An arginine on one strand of the target, small ubiquitin-related modifier 2-like from Ipomoea, brings a positive charge to a site that also includes a phenylalanine and a glycine-rich tail. The binder is a helical miniprotein of 91 residues. All structures and binding effects described here are predicted by computation, not measured.

Target sequence: MSGDDRMIELFILFHQDGIRSKVRCRRDKMTKILLVAYCDKKQLEYGDIRFLYEGKRLPVKKTPNEMGMKDGDEIEAFMNVQGGGLLAI

Starting binder: SAAGLTAEEKRELTREIHNKILKKVQEIQAKAKKEGESPEKILKAYEKAFGKLIKKAKDLGLKVAIAAAKSLKEDLKKEVEKLKKALAAAQ

Computed backbone of the complex, before any changes:
Amino acid sequence: MSGDDRMIELFILFHQDGIRSKVRCRRDKMTKILLVAYCDKKQLEYGDIRFLYEGKRLPVKKTPNEMGMKDGDEIEAFMNVQGGGLLAI
Amino acid sequence: SAAGLTAEEKRELTREIHNKILKKVQEIQAKAKKEGESPEKILKAYEKAFGKLIKKAKDLGLKVAIAAAKSLKEDLKKEVEKLKKALAAAQ
Repeated sequence: MSGDDRMIELFILFHQDGIRSKVRCRRDKMTKILLVAYCDKKQLEYGDIRFLYEGKRLPVKKTPNEMGMKDGDEIEAFMNVQGGGLLAI
Repeated sequence: SAAGLTAEEKRELTREIHNKILKKVQEIQAKAKKEGESPEKILKAYEKAFGKLIKKAKDLGLKVAIAAAKSLKEDLKKEVEKLKKALAAAQ
């Protein structure tokens, strides 16, 4: 319910470098758009990063509105397992 | 409020535990691929490794580290289920 307009201010904490980044995005656009832009700016590969919100994997196709996000909320970013997993060929 | 462990201290310990989990998962996956380990054996290895490291994170009160570990374990278990289905279809 908090928010001044169509924009929301969030923080992303990348645990590998400990840097907390302030980001703004549309409340009504997919969160993935924000996360890809964040990774591009940090020169990270989007597929290498796991994003969590409130202790769960962030459903990246949902919007901040759909997730009930509020201004000042934090997204946790972690490096993912490298190497493509058990099914990679 | 600034009471208790600092944010930096929690972050550093969280990174350390997460890095240990990543390394252990890579080792389990590499061994499984090299030796053709069964999905059941892979799952048991995951449960043991994650159980130990989640307990460590719990003992240290690291909520974010616990959440990250559980999220990753859940995805890896889904991957094991997909492997089980792929192996069954090949028979």

Each trial mutates the working design, meaning the best binder so far, and is judged against it.

Should L22Q be adopted, the target is predicted to be held far more weakly. In the binder's first helix, L22 rests against target M79 and V81. Glutamine keeps both contacts and adds hydrogen bonds to the backbone of target M79 and N80, while binder S71 loses its backbone hydrogen bond to target R50. The new bonds probably cannot repay the cost of taking an amide out of water.

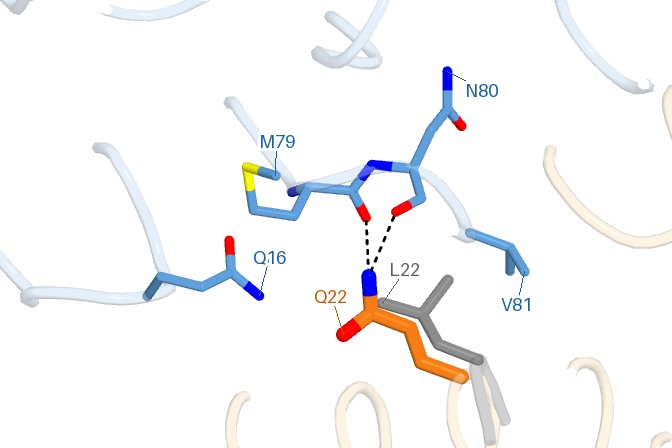
L22Q near target M79, N80 and V81, with the old side chain gray, the new one orange and target residues blue. In every panel, a dashed line is a polar contact in that particular model; the text follows the consensus of the predictions, so the two can differ.

With A32G and E79G, the modelled binder holds the target less firmly. A32 only grazes target L86, whereas E79, in the third helix, lies along target G85, L86 and L87 and hydrogen-bonds to the L86 backbone. The glycines give up nearly all of this, and binder Q29 leaves target G85. Glycine may also loosen either helix.

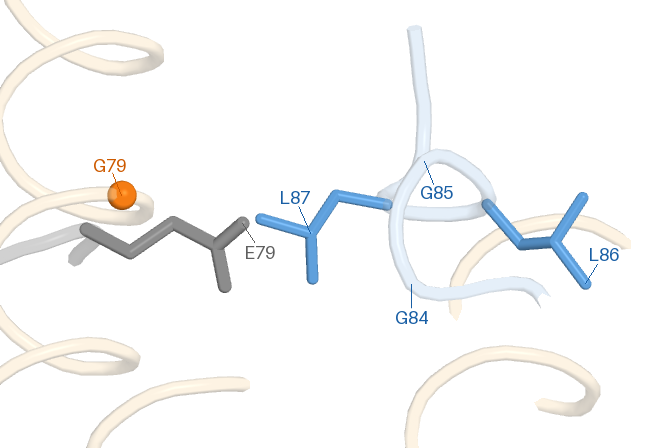
E79G beside target G85, L86 and L87.

The prediction for L22D is a large loss of affinity. No reliable bound arrangement emerges, so there are no new contacts to examine. A short, charged side chain plausibly suits the nonpolar surface of target M79 and V81 much less than leucine does.

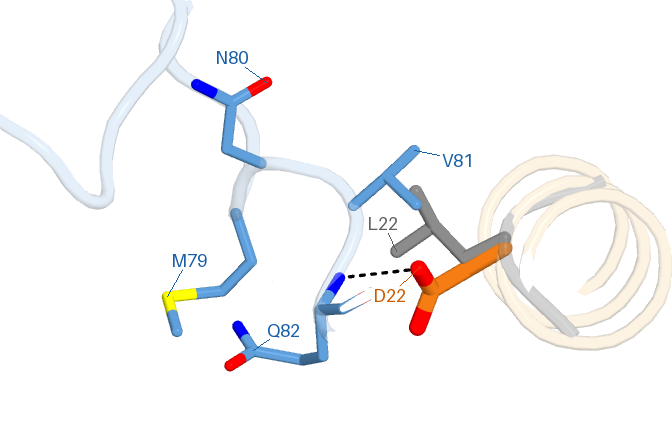
L22D with target M79, N80, V81 and Q82.

Should L22E and E79N be adopted, a far weaker hold is expected. Again the binder cannot be placed with confidence. Another polar replacement for L22 fits the earlier pattern, but its effect cannot be separated from that of E79N.

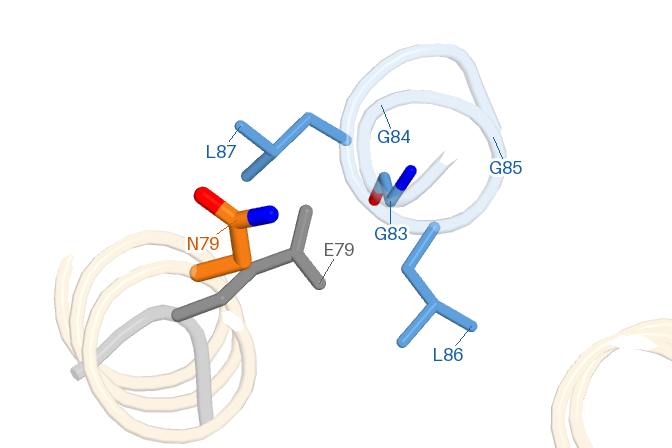
E79N alongside target residues G83 to L87.

With H18Y and Q26E, the binder is predicted to hold the target more firmly. In the first helix, tyrosine does what histidine did, leaning on target F78 and hydrogen-bonding to the backbone of target M79. Position 26 only brushes target V81 and Q82, before and after. The contacts do not explain the gain or assign it to either mutation. Both enter the working design.

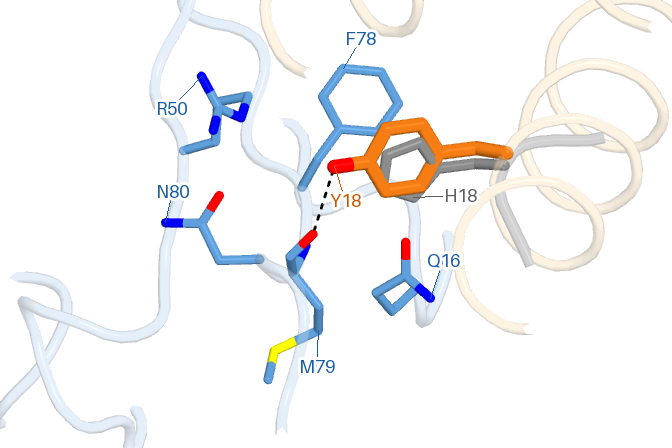
H18Y near target F78 and M79.

The computed effect of S71D is to enhance affinity. In the third helix, serine offers a hydrogen bond to target R50. Aspartate forms salt bridges with target R50 and R57, bonds to R50 through its backbone, and touches target L52. A negative charge appears to suit this pair of arginines, which binder D75 already engages. S71D is carried forward.

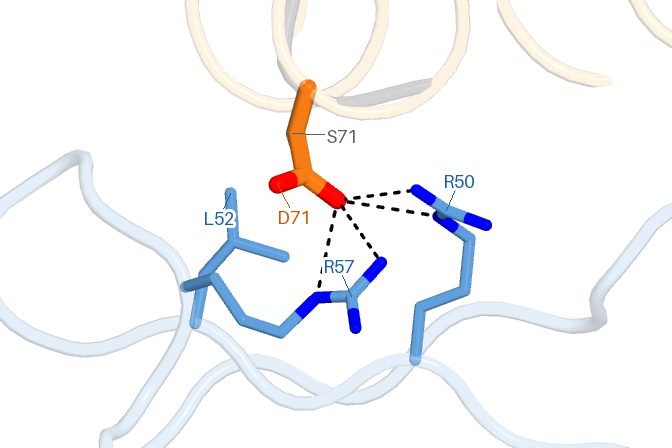
S71D among target R50, L52 and R57.

Should Y18F be adopted, the predicted hold becomes far weaker. Phenylalanine still meets target F78 but, lacking the hydroxyl, loses the hydrogen bond to the backbone of target M79. Since that group is the only chemical difference, the bond probably matters greatly.

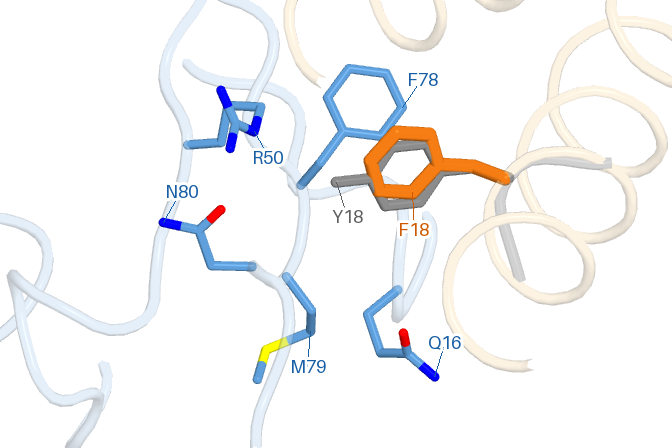
Y18F beside target F78 and M79.

With Y46K and E79D, the binder is expected to grip less firmly. Position 46, in the second helix, skims target L86 either way. Aspartate keeps the bond to the L86 backbone but no longer lies against target G85 and L87. Binder K82 also loses L87, although L22 regains contact with target M79. Shorter reach at position 79 is a possible cause, but Y46K may contribute.

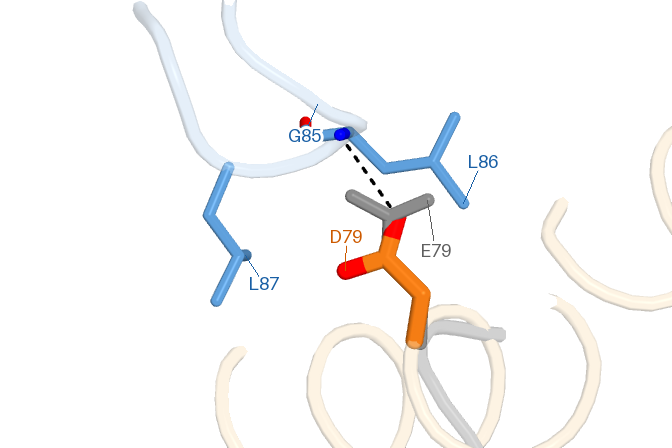
E79D with target G85, L86 and L87.

Y18F with A32K is predicted to reduce affinity. The bond to target M79 disappears again. Lysine reaches target L86 and hydrogen-bonds to its backbone, while binder K33 loses its bond to target G85. The setback is smaller than with Y18F alone, suggesting that A32K partly compensates, but neither mutation is kept.

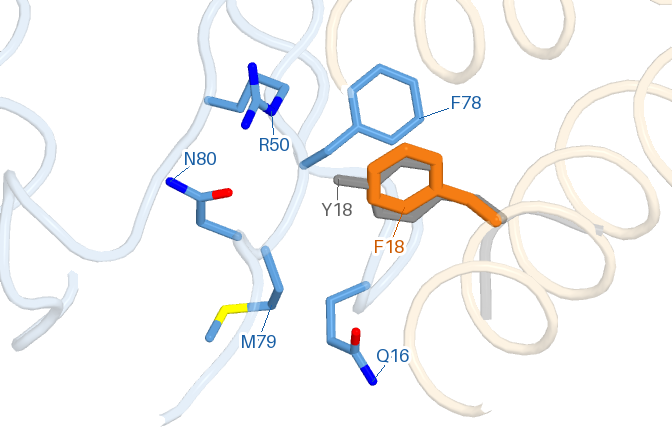
Y18F, from the pairing with A32K, near target F78 and M79.

Should Y18Q and L22F be adopted, the target is expected to be held far more weakly. Glutamine touches target F78 without bonding to M79. The phenylalanine at position 22 spreads across target M79, N80 and V81, while binder T14 loses target F78 and binder R15 loses target H15 and Q16. The missing bond, a helix displaced by the larger ring, or both could be responsible.

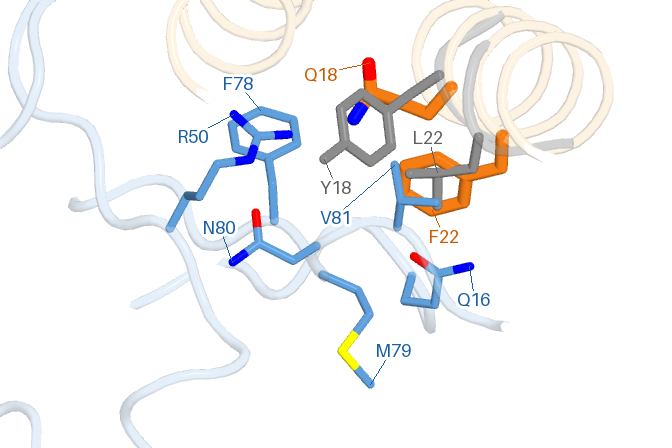
Y18Q and L22F facing target F78, M79, N80 and V81.

With R15E and E79Q, the modelled grip is less firm. Binder position 15 stays against target H15 and Q16 despite its reversed charge, and binder R11 picks up target G18. Glutamine at position 79 loses the bond to target L86 and scarcely reaches the tail. That is the more visible change, though this trial isolates neither mutation.

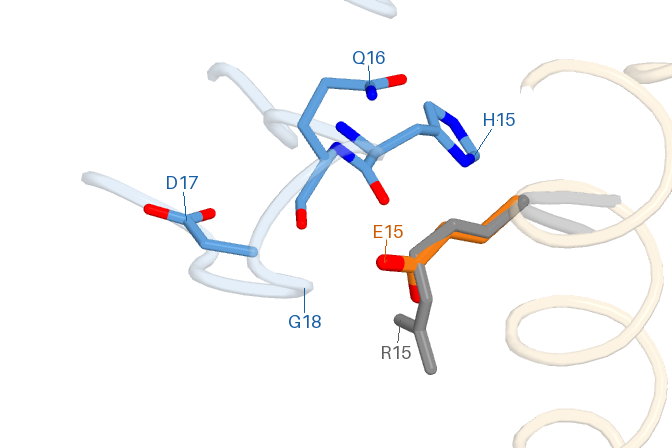
R15E next to target H15, Q16, D17 and G18.

R11A is computed to be roughly neutral for affinity. Early in the first helix, R11 lies against target L13 but brings its positive charge close to target R20. Alanine gives up both, only grazing target H15, and binder D71 loses target L52. Relief from repulsion may offset the lost packing. The working design is unchanged.

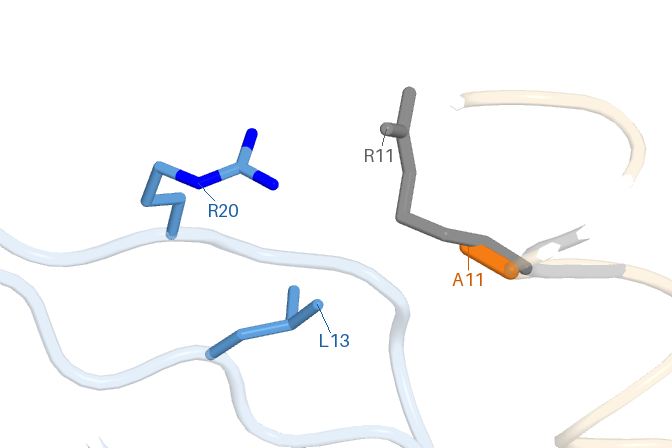
R11A with target L13 and R20.

Should L72E be adopted, predicted binding weakens sharply. In the third helix, L72 sits against target R50 and V81. Glutamate retains both, adding a salt bridge to R50 and a hydrogen bond to the V81 backbone, and binder D71 also settles against R50. As at position 22, extra bonds can mislead: burying a charge likely costs more than they return.

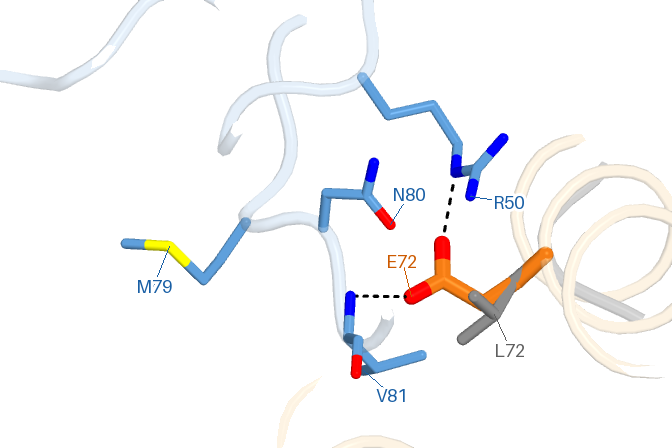
L72E near target R50 and V81.

With R11I, the binder holds the target more firmly in the prediction. Isoleucine preserves the contact with target L13 without placing a like charge near target R20. Read alongside R11A, this suggests that removing the charge pays off when enough nonpolar bulk remains to reach L13. R11I joins the working design.

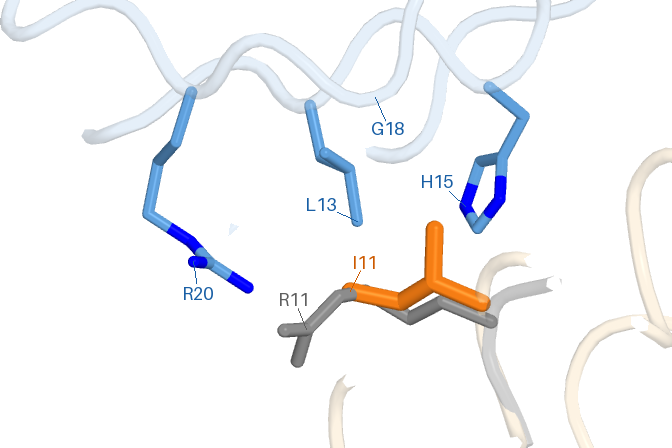
R11I beside target L13, H15, G18 and R20.

The prediction for L72P is a steep fall in affinity. No dependable complex is obtained to show what becomes of leucine's contacts with target R50 and V81. Proline lacks the backbone hydrogen that a helix needs, so it may distort the segment that also carries binder D71 and D75.

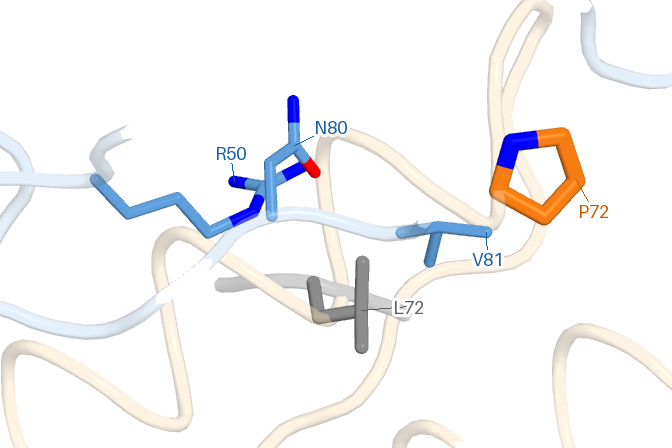
L72P laid onto the earlier design's pose, with target R50, N80 and V81.

Should A32L and Y46K be adopted, a far weaker hold is predicted. Leucine makes fuller contact with target L86 than alanine does, while position 46 loses its light touch there. Binder V25 slips from target V81, and binder Q29 and K33 lose their interactions with target G85. The tail seems to be unsettled, though either mutation could be the cause.

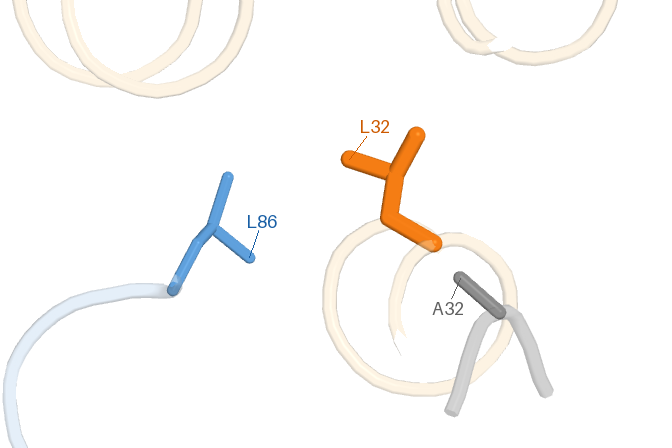
A32L next to target L86.

The best design overall carries R11I, H18Y, Q26E and S71D. It is predicted to bind far better than the starting binder, and its interface is modelled with confidence.

Final binder: SAAGLTAEEKIELTREIYNKILKKVEEIQAKAKKEGESPEKILKAYEKAFGKLIKKAKDLGLKVAIAAAKDLKEDLKKEVEKLKKALAAAQ

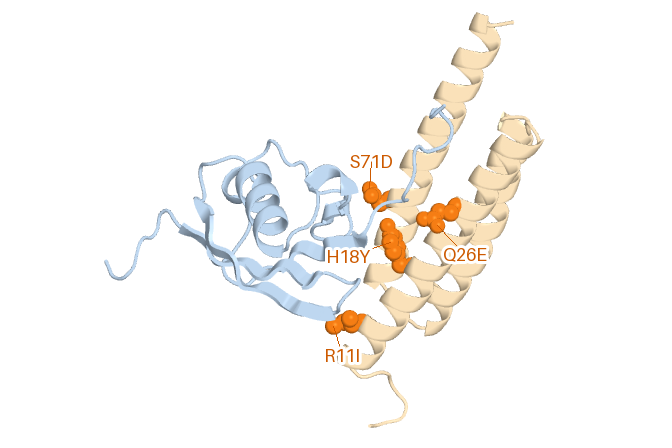
The whole final complex, with the target pale blue, the binder pale orange and side chains that differ from the start as orange spheres.

Against this target, the predictions favor a first helix with an uncharged, branched side chain at position 11 for target L13, and tyrosine at position 18 to meet target F78 while bonding to the M79 backbone. They favor leucines at binder positions 22 and 72 around target V81, and aspartates at 71 and 75 facing target R50 and R57. Along the target's tail they favor keeping binder E79, although its replacements are only tried alongside other mutations. They argue against polar or charged residues at 22, glutamate or proline at 72, a positive charge near target R20, and any loss of the hydrogen bond from position 18.